# Tuning a helical minibinder against a DUF6883 domain

The target is a bacterial DUF6883 domain-containing protein, or possibly one domain of it. The site combines a partly hydrophobic patch of β-strands with neighboring helices and loops rich in charged side chains.

Target sequence: MKLPNAGAVYIDLEKLRDYSLNPTHSRGKHKAHLFAAILGLTTSDVEVLRVFILRSLQQYDAVLGMADEYGQRYIVDFPLTRNQNTAIVRTAWIIRPDETFPRLVSCYILR

Starting binder, 81 residues in four helices: DEELIERIRRRFRRLFHRFRREGLSFEEIGQILLRELHRVRRAVRAAGRSSPSVEDFFDEMAMVLEQAGEDPHHAEDFFAD

Here is the predicted structure of the unmutated complex.
Amino acid sequence: MKLPNAGAVYIDLEKLRDYSLNPTHSRGKHKAHLFAAILGLTTSDVEVLRVFILRSLQQYDAVLGMADEYGQRYIVDFPLTRNQNTAIVRTAWIIRPDETFPRLVSCYILR
Amino acid sequence: DEELIERIRRRFRRLFHRFRREGLSFEEIGQILLRELHRVRRAVRAAGRSSPSVEDFFDEMAMVLEQAGEDPHHAEDFFAD
């Protein structure tokens, strides 16, 4: 099964750039270091990463996660080859009870 | 908002490592801390201290804790520092 409403997802680009790809962010630096070291993706590549994520939602199935008072969760994993390496990128999503669209919660490389 | 987020993260980091030393599995720790996270999340909202960045942090930590048994490396990284 594909991510529900995959054509209308919300991706906070500032968070993707300043947290997931930012090696100086106190909480996100582990994510950023792996993106840079393995795939050569840095903060200047945020739009490219967004395109890869959006494309993956049409190609790969979502895994249903837990639901609670904060929403229904999903995981979509996809392989990404760049910088002569291939890594599995995990994207985590939530559909909040008062929203109809998936919201990107986190994006990181599986080890 | 960042001060609140870091205070919460440090509290859960201490609990995570304590439970690991006590021999609990990642799955057990994830379930225990997810319940505690929900209590903290409700308290933060009741105190009027919630915000978009705080809610984003709560969503992320909840996913980390839910997945802790299946993805222990990510849980360890989240609580490493």
């Amino acid at each position: 099964m594909k991510l529900p409403n995959a054509g209308a997802v919300y991706i906070d680009l500032e968070k993707l750039r300043d947290y997931s790809l930012n090696p100086t962010h106190s909480r996100g630096k582990h994510k950023a270091h792996l993106f840079a070291a393995i795939l050569g993706l840095t903060t200047s590549d945020v739009e490219v990463l967004r395109v890869f994520i959006l494309r993956s939602l049409q190609q790969y199935d979502a895994v249903l996660g837990m639901a609670d008072e904060y929403g229904q969760r999903y995981i979509v994993d996809f392989p990404l080859t760049r910088n002569q390496n291939t890594a599995i990128v995990r994207t985590a999503w939530i559909i909040r009870p008062d929203e109809t669209f998936p919201r990107l919660v986190s994006c990181y490389i599986l080890r | 908002d960042e001060e609140l987020i870091e205070r919460i993260r440090r509290r859960f980091r201490r609990l995570f490592h304590r439970f690991r030393r006590e021999g609990l599995s990642f799955e057990e720790i994830g379930q225990i801390l997810l319940r505690e996270l929900h209590r903290v999340r409700r308290a933060v909202r009741a105190a009027g201290r919630s915000s978009p960045s705080v809610e984003d942090f709560f969503d992320e930590m909840a996913m980390v804790l839910e997945q802790a048994g299946e993805d222990p490396h990510h849980a360890e990284d989240f609580f490493a520092d």

All structures and outcomes here are computed predictions, and real binding may differ. Each mutant is built from the parent, the best design so far, and replaces it only by ranking better.

## 1. M63D/Q67F/D77E

M63D/Q67F/D77E is expected to hurt. Binder Met63 lies against target Arg73, Ile75 and Ala92, whereas the shorter aspartate only skims the strands. Phe67 keeps Gln67's contact with target Ile75 but loses its hydrogen bond to Arg90, while Glu77 preserves the salt bridge to target Arg111. Either loss could matter.

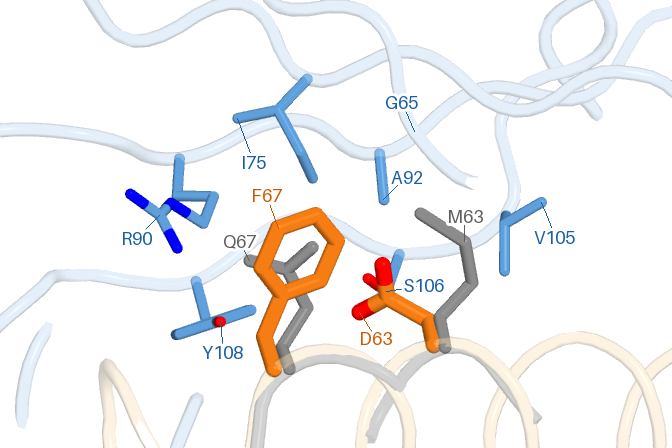
M63D and Q67F beside target Ile75, Arg90 and Ala92, with old side chains gray, new ones orange and target residues blue. Only one of the repeated predictions is pictured each time, with dashes for its possible hydrogen bonds; the discussion ignores those that don't recur across predictions.

## 2. F57Y/E66I/H73Q

F57Y/E66I/H73Q outperforms the parent in silico and is carried forward. Binder Ile66 gives up glutamate's hydrogen bond to the backbone of target Met66, but nestles against both that residue and target Arg73, plausibly a good setting for a hydrophobic side chain. Binder Gln73 makes fuller contact with target Arg111, and position 57 still only grazes target Arg27. The credit cannot be divided among them.

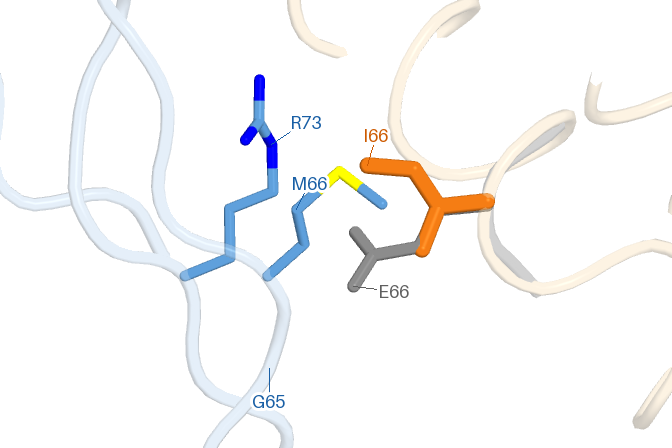
E66I beside target Gly65, Met66 and Arg73.

## 3. H38L/E60W/Q67W

H38L/E60W/Q67W ranks far worse. Binder Glu60 pairs with target Lys15 and Lys31 and hydrogen-bonds to Tyr19; tryptophan abandons this network to lean on target Arg27. Leu38 also forfeits histidine's hydrogen bond to target Asp68, while Trp67 stays against target Ile75. The lost Glu60 network is the likeliest cause, though it is not isolated.

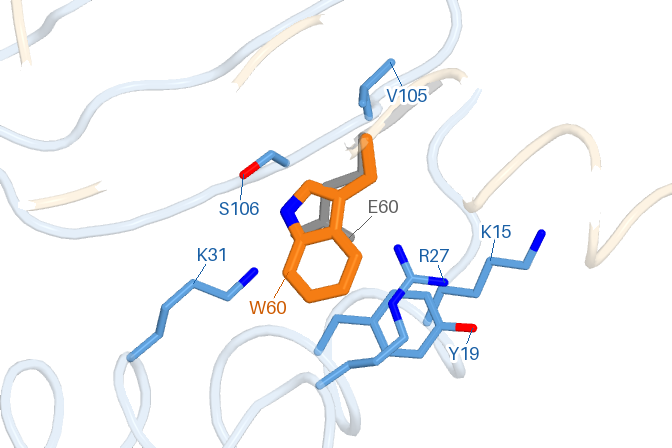
E60W among target Lys15, Tyr19, Arg27 and Lys31.

## 4. R9Y

R9Y is predicted to boost binding and joins the parent. Both side chains rest against target Arg27, but tyrosine replaces a positive charge with an aromatic ring, probably a more comfortable neighbor for a guanidinium group. The gain comes even though binder Ile5 loses contact with that arginine.

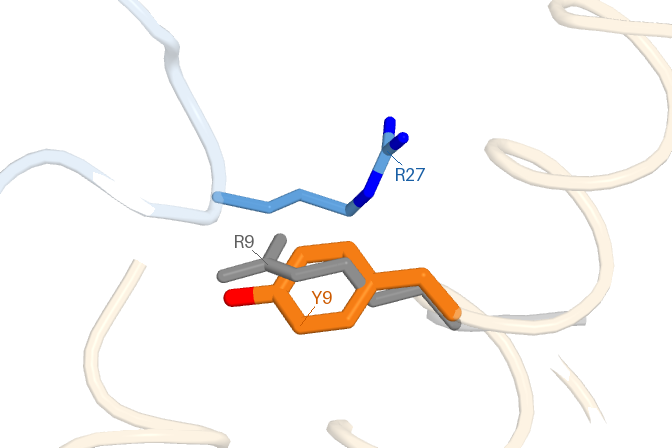
R9Y next to target Arg27.

## 5. M63E

M63E ranks level with the parent and is not kept. Glutamate retains methionine's contact with target Ala92 but not with Arg73. Position 63 evidently tolerates an acid, so charge there is unlikely by itself to explain the first mutant's result.

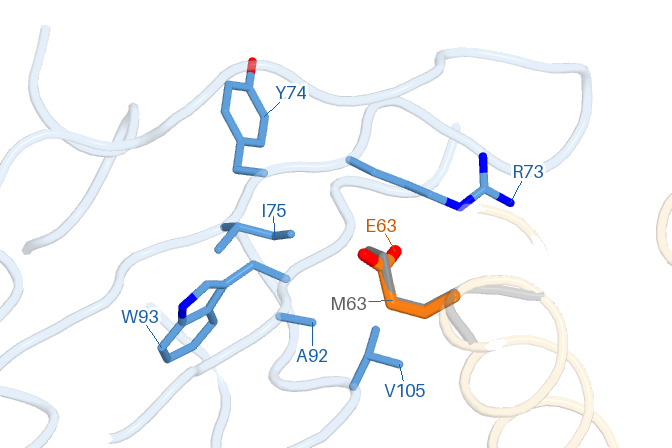
M63E near target Arg73, Ile75 and Ala92.

## 6. R41I/E55H/H74Y

R41I/E55H/H74Y is a poorer predicted binder. Yet binder His55 gains a hydrogen bond to target Arg96, Tyr74 gains one to target Ser106, and Ile41 still meets target Tyr70. Binder Asp56, meanwhile, switches from target Lys15 to Arg96 and approaches the like-charged Asp12. That shift or the removal of binder Arg41 may outweigh the new bonds.

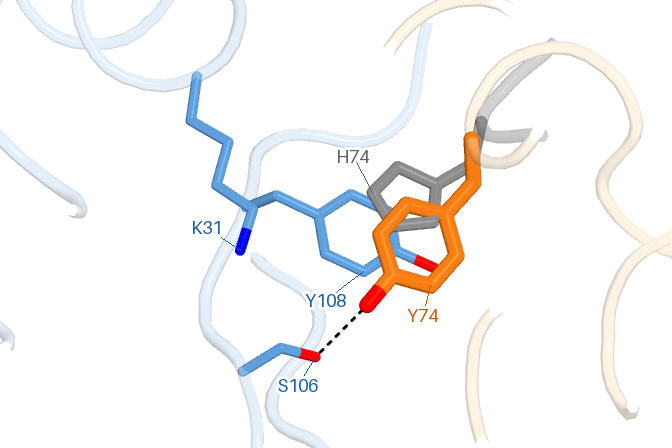
H74Y with target Lys31, Ser106 and Tyr108.

## 7. H74N

H74N leaves the ranking essentially unchanged, so the parent stands. Asparagine keeps histidine's contact with target Tyr108 and adds a hydrogen bond to it. Binder Asp56 shifts just as in the previous mutant, which suggests that this movement need not be costly.

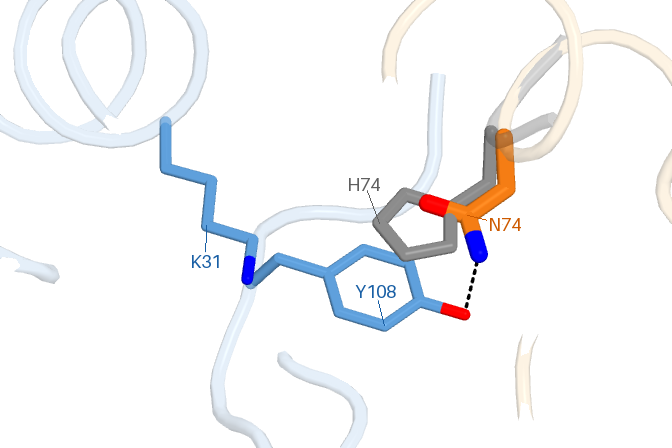
H74N beside target Lys31 and Tyr108.

## 8. R42W/D56E/H74I

R42W/D56E/H74I underperforms in silico. Trp42 loses arginine's salt bridge to target Glu69, and Glu56 loses aspartate's to target Lys15, ending up near target Asp12. Ile74 still touches target Tyr108, although binder Asp71 no longer hydrogen-bonds to that tyrosine. Poorer charge pairing is a reasonable explanation.

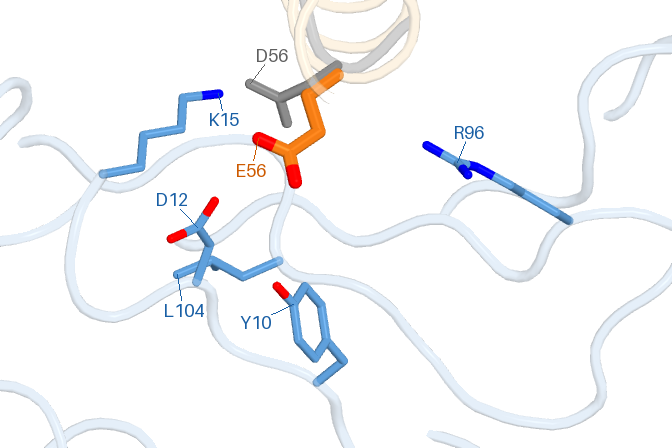
D56E among target Asp12, Lys15 and Arg96.

## 9. R41W

R41W is predicted to diminish binding. Binder Arg41 lies against target Tyr70, close to the like charge of target Arg73. Tryptophan keeps the tyrosine contact and removes the apparent repulsion, so the contacts do not explain the decline.

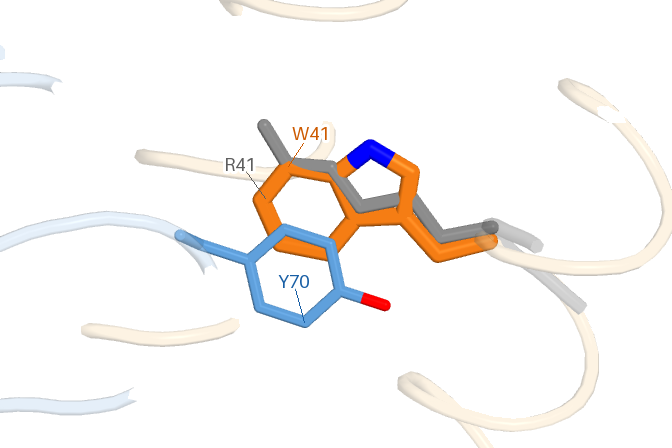
R41W against target Tyr70.

## 10. A80M

A80M makes no appreciable predicted difference and is left behind. Methionine settles against target His30, which alanine only brushes, but extra contact from the binder's tail seems to count for little.

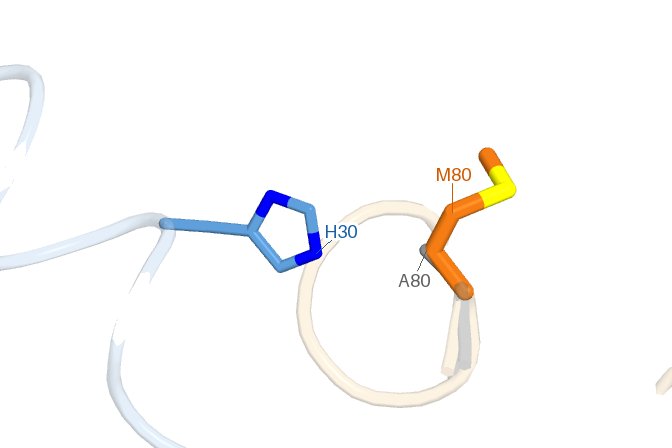
A80M next to target His30.

## 11. L34I/R41F/R42K

L34I/R41F/R42K is expected to hurt badly. Ile34 loses leucine's contact with target Met66, whereas Phe41 remains on target Tyr70 and Lys42 maintains the salt bridge to target Glu69. The lost hydrophobic contact may compound the cost of replacing binder Arg41.

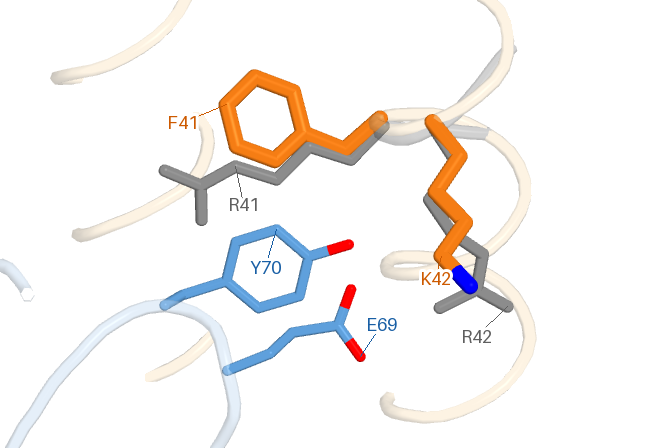
R42K and R41F with target Glu69 and Tyr70.

## 12. R41I/D56E/D59S

R41I/D56E/D59S is a much poorer predicted binder. Binder Asp59 sits against target Ile94 and Val105 and pairs with Arg96; serine retains only the valine contact. Glu56 again leaves target Lys15 for the vicinity of Asp12, and Ile41 stays on target Tyr70. The broken salt bridges probably add to the loss of binder Arg41.

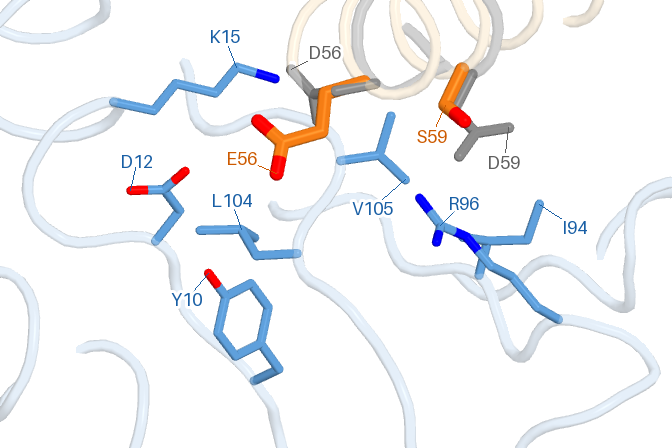
D56E and D59S near target Asp12, Lys15, Ile94, Arg96 and Val105.

## 13. D77N

D77N ranks worse. The amide is about the size of the acid and touches target His30, but cannot form the salt bridge to target Arg111. Binder Gln73 loses contact with that arginine too, so the negative charge appears to help secure this end of the interface.

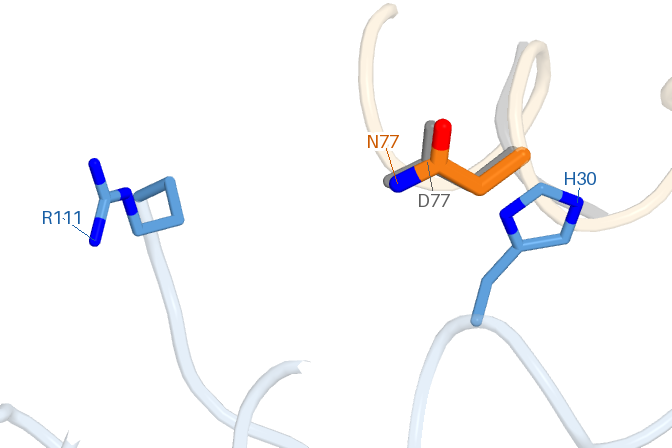
D77N with target His30 and Arg111.

## 14. D71S/Q73F/A80G

D71S/Q73F/A80G performs about as well as the parent in silico and is not adopted. Ser71 trades aspartate's salt bridge to target Arg90 for a hydrogen bond and loses the bond to target Tyr108. Phe73 takes over glutamine's contact with target Arg111, and Gly80 has no stable partner. Binder Asp81 gains a backbone hydrogen bond to target Lys29, so small gains and losses may cancel.

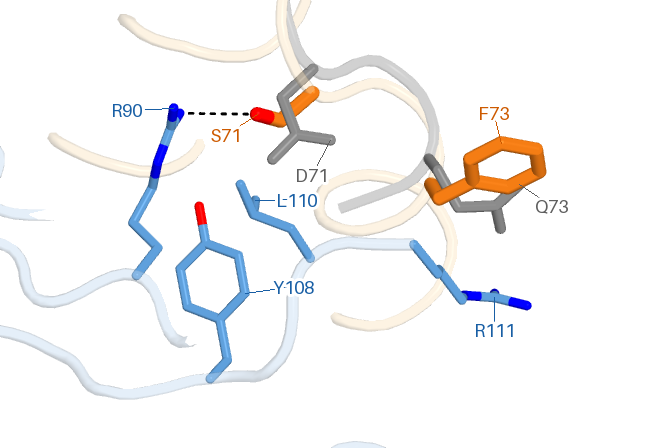
D71S and Q73F near target Arg90, Tyr108 and Arg111.

## 15. R41I

R41I on its own is expected to hurt. Isoleucine still contacts target Tyr70, but neighboring binder Arg42 loses its salt bridge to target Glu69. That cannot be the general explanation at position 41, since R41W ranks worse with the bridge intact.

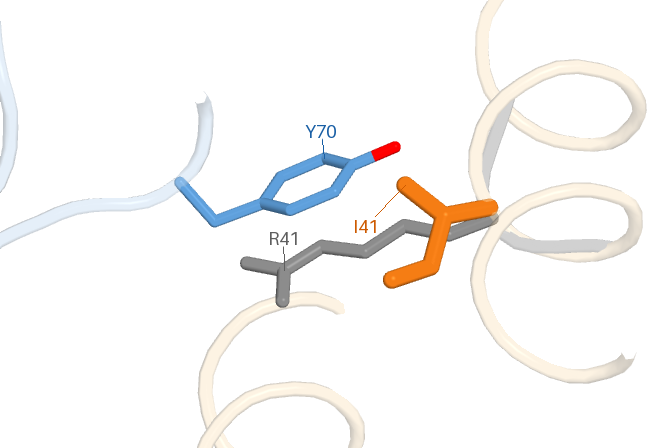
R41I against target Tyr70.

## 16. S53K/Y57F/H74N

S53K/Y57F/H74N ranks better and becomes the parent. Neither serine nor lysine at position 53 has a lasting target contact, and the restored Phe57 touches target Arg27 more lightly than tyrosine does. Asn74 stays against target Tyr108, while binder Asp77 gains contact with target His30. H74N alone is neutral, pointing to the other mutations or the combination, but the contacts offer no clear reason.

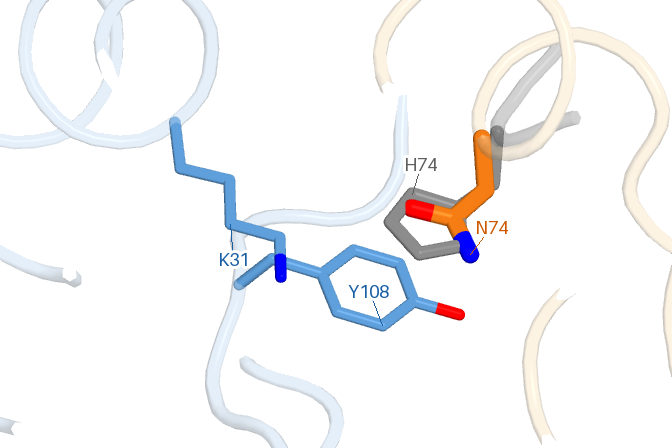
H74N with target Lys31 and Tyr108.

## What this target wants

Mutant 16 is the best design overall and ranks far better than the start. It carries R9Y/S53K/E66I/H73Q/H74N.

Final sequence: DEELIERIYRRFRRLFHRFRREGLSFEEIGQILLRELHRVRRAVRAAGRSSPKVEDFFDEMAMVLIQAGEDPQNAEDFFAD

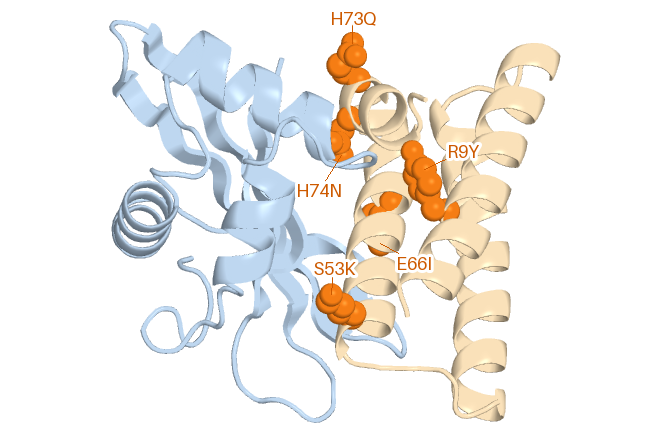
The final complex, with the target pale blue, the binder pale orange and side chains that differ from the start as orange spheres.

The predictions favor a binder that covers the strands with hydrophobic side chains and matches the surrounding charges. Single mutations give the firmest preferences: tyrosine over arginine at binder position 9, facing target Arg27; an acid at 77 for target Arg111; and arginine at 41 beside target Tyr70, despite the nearby positive charge.

Combined mutations suggest, less certainly, keeping binder Asp56, Asp59 and Glu60 for target Lys15, Arg96 and Lys31, and binder Leu34 and Ile66 around target Met66. Binder His38 and a positive residue at 42 appear to suit target Asp68 and Glu69. Binder positions 63, 71, 73, 74 and 80 each tolerate some change.

The predictions argue against hydrophobic replacements for binder Arg41, neutralizing Asp77 and, more tentatively, lengthening Asp56 or putting a bulky aromatic in place of Glu60.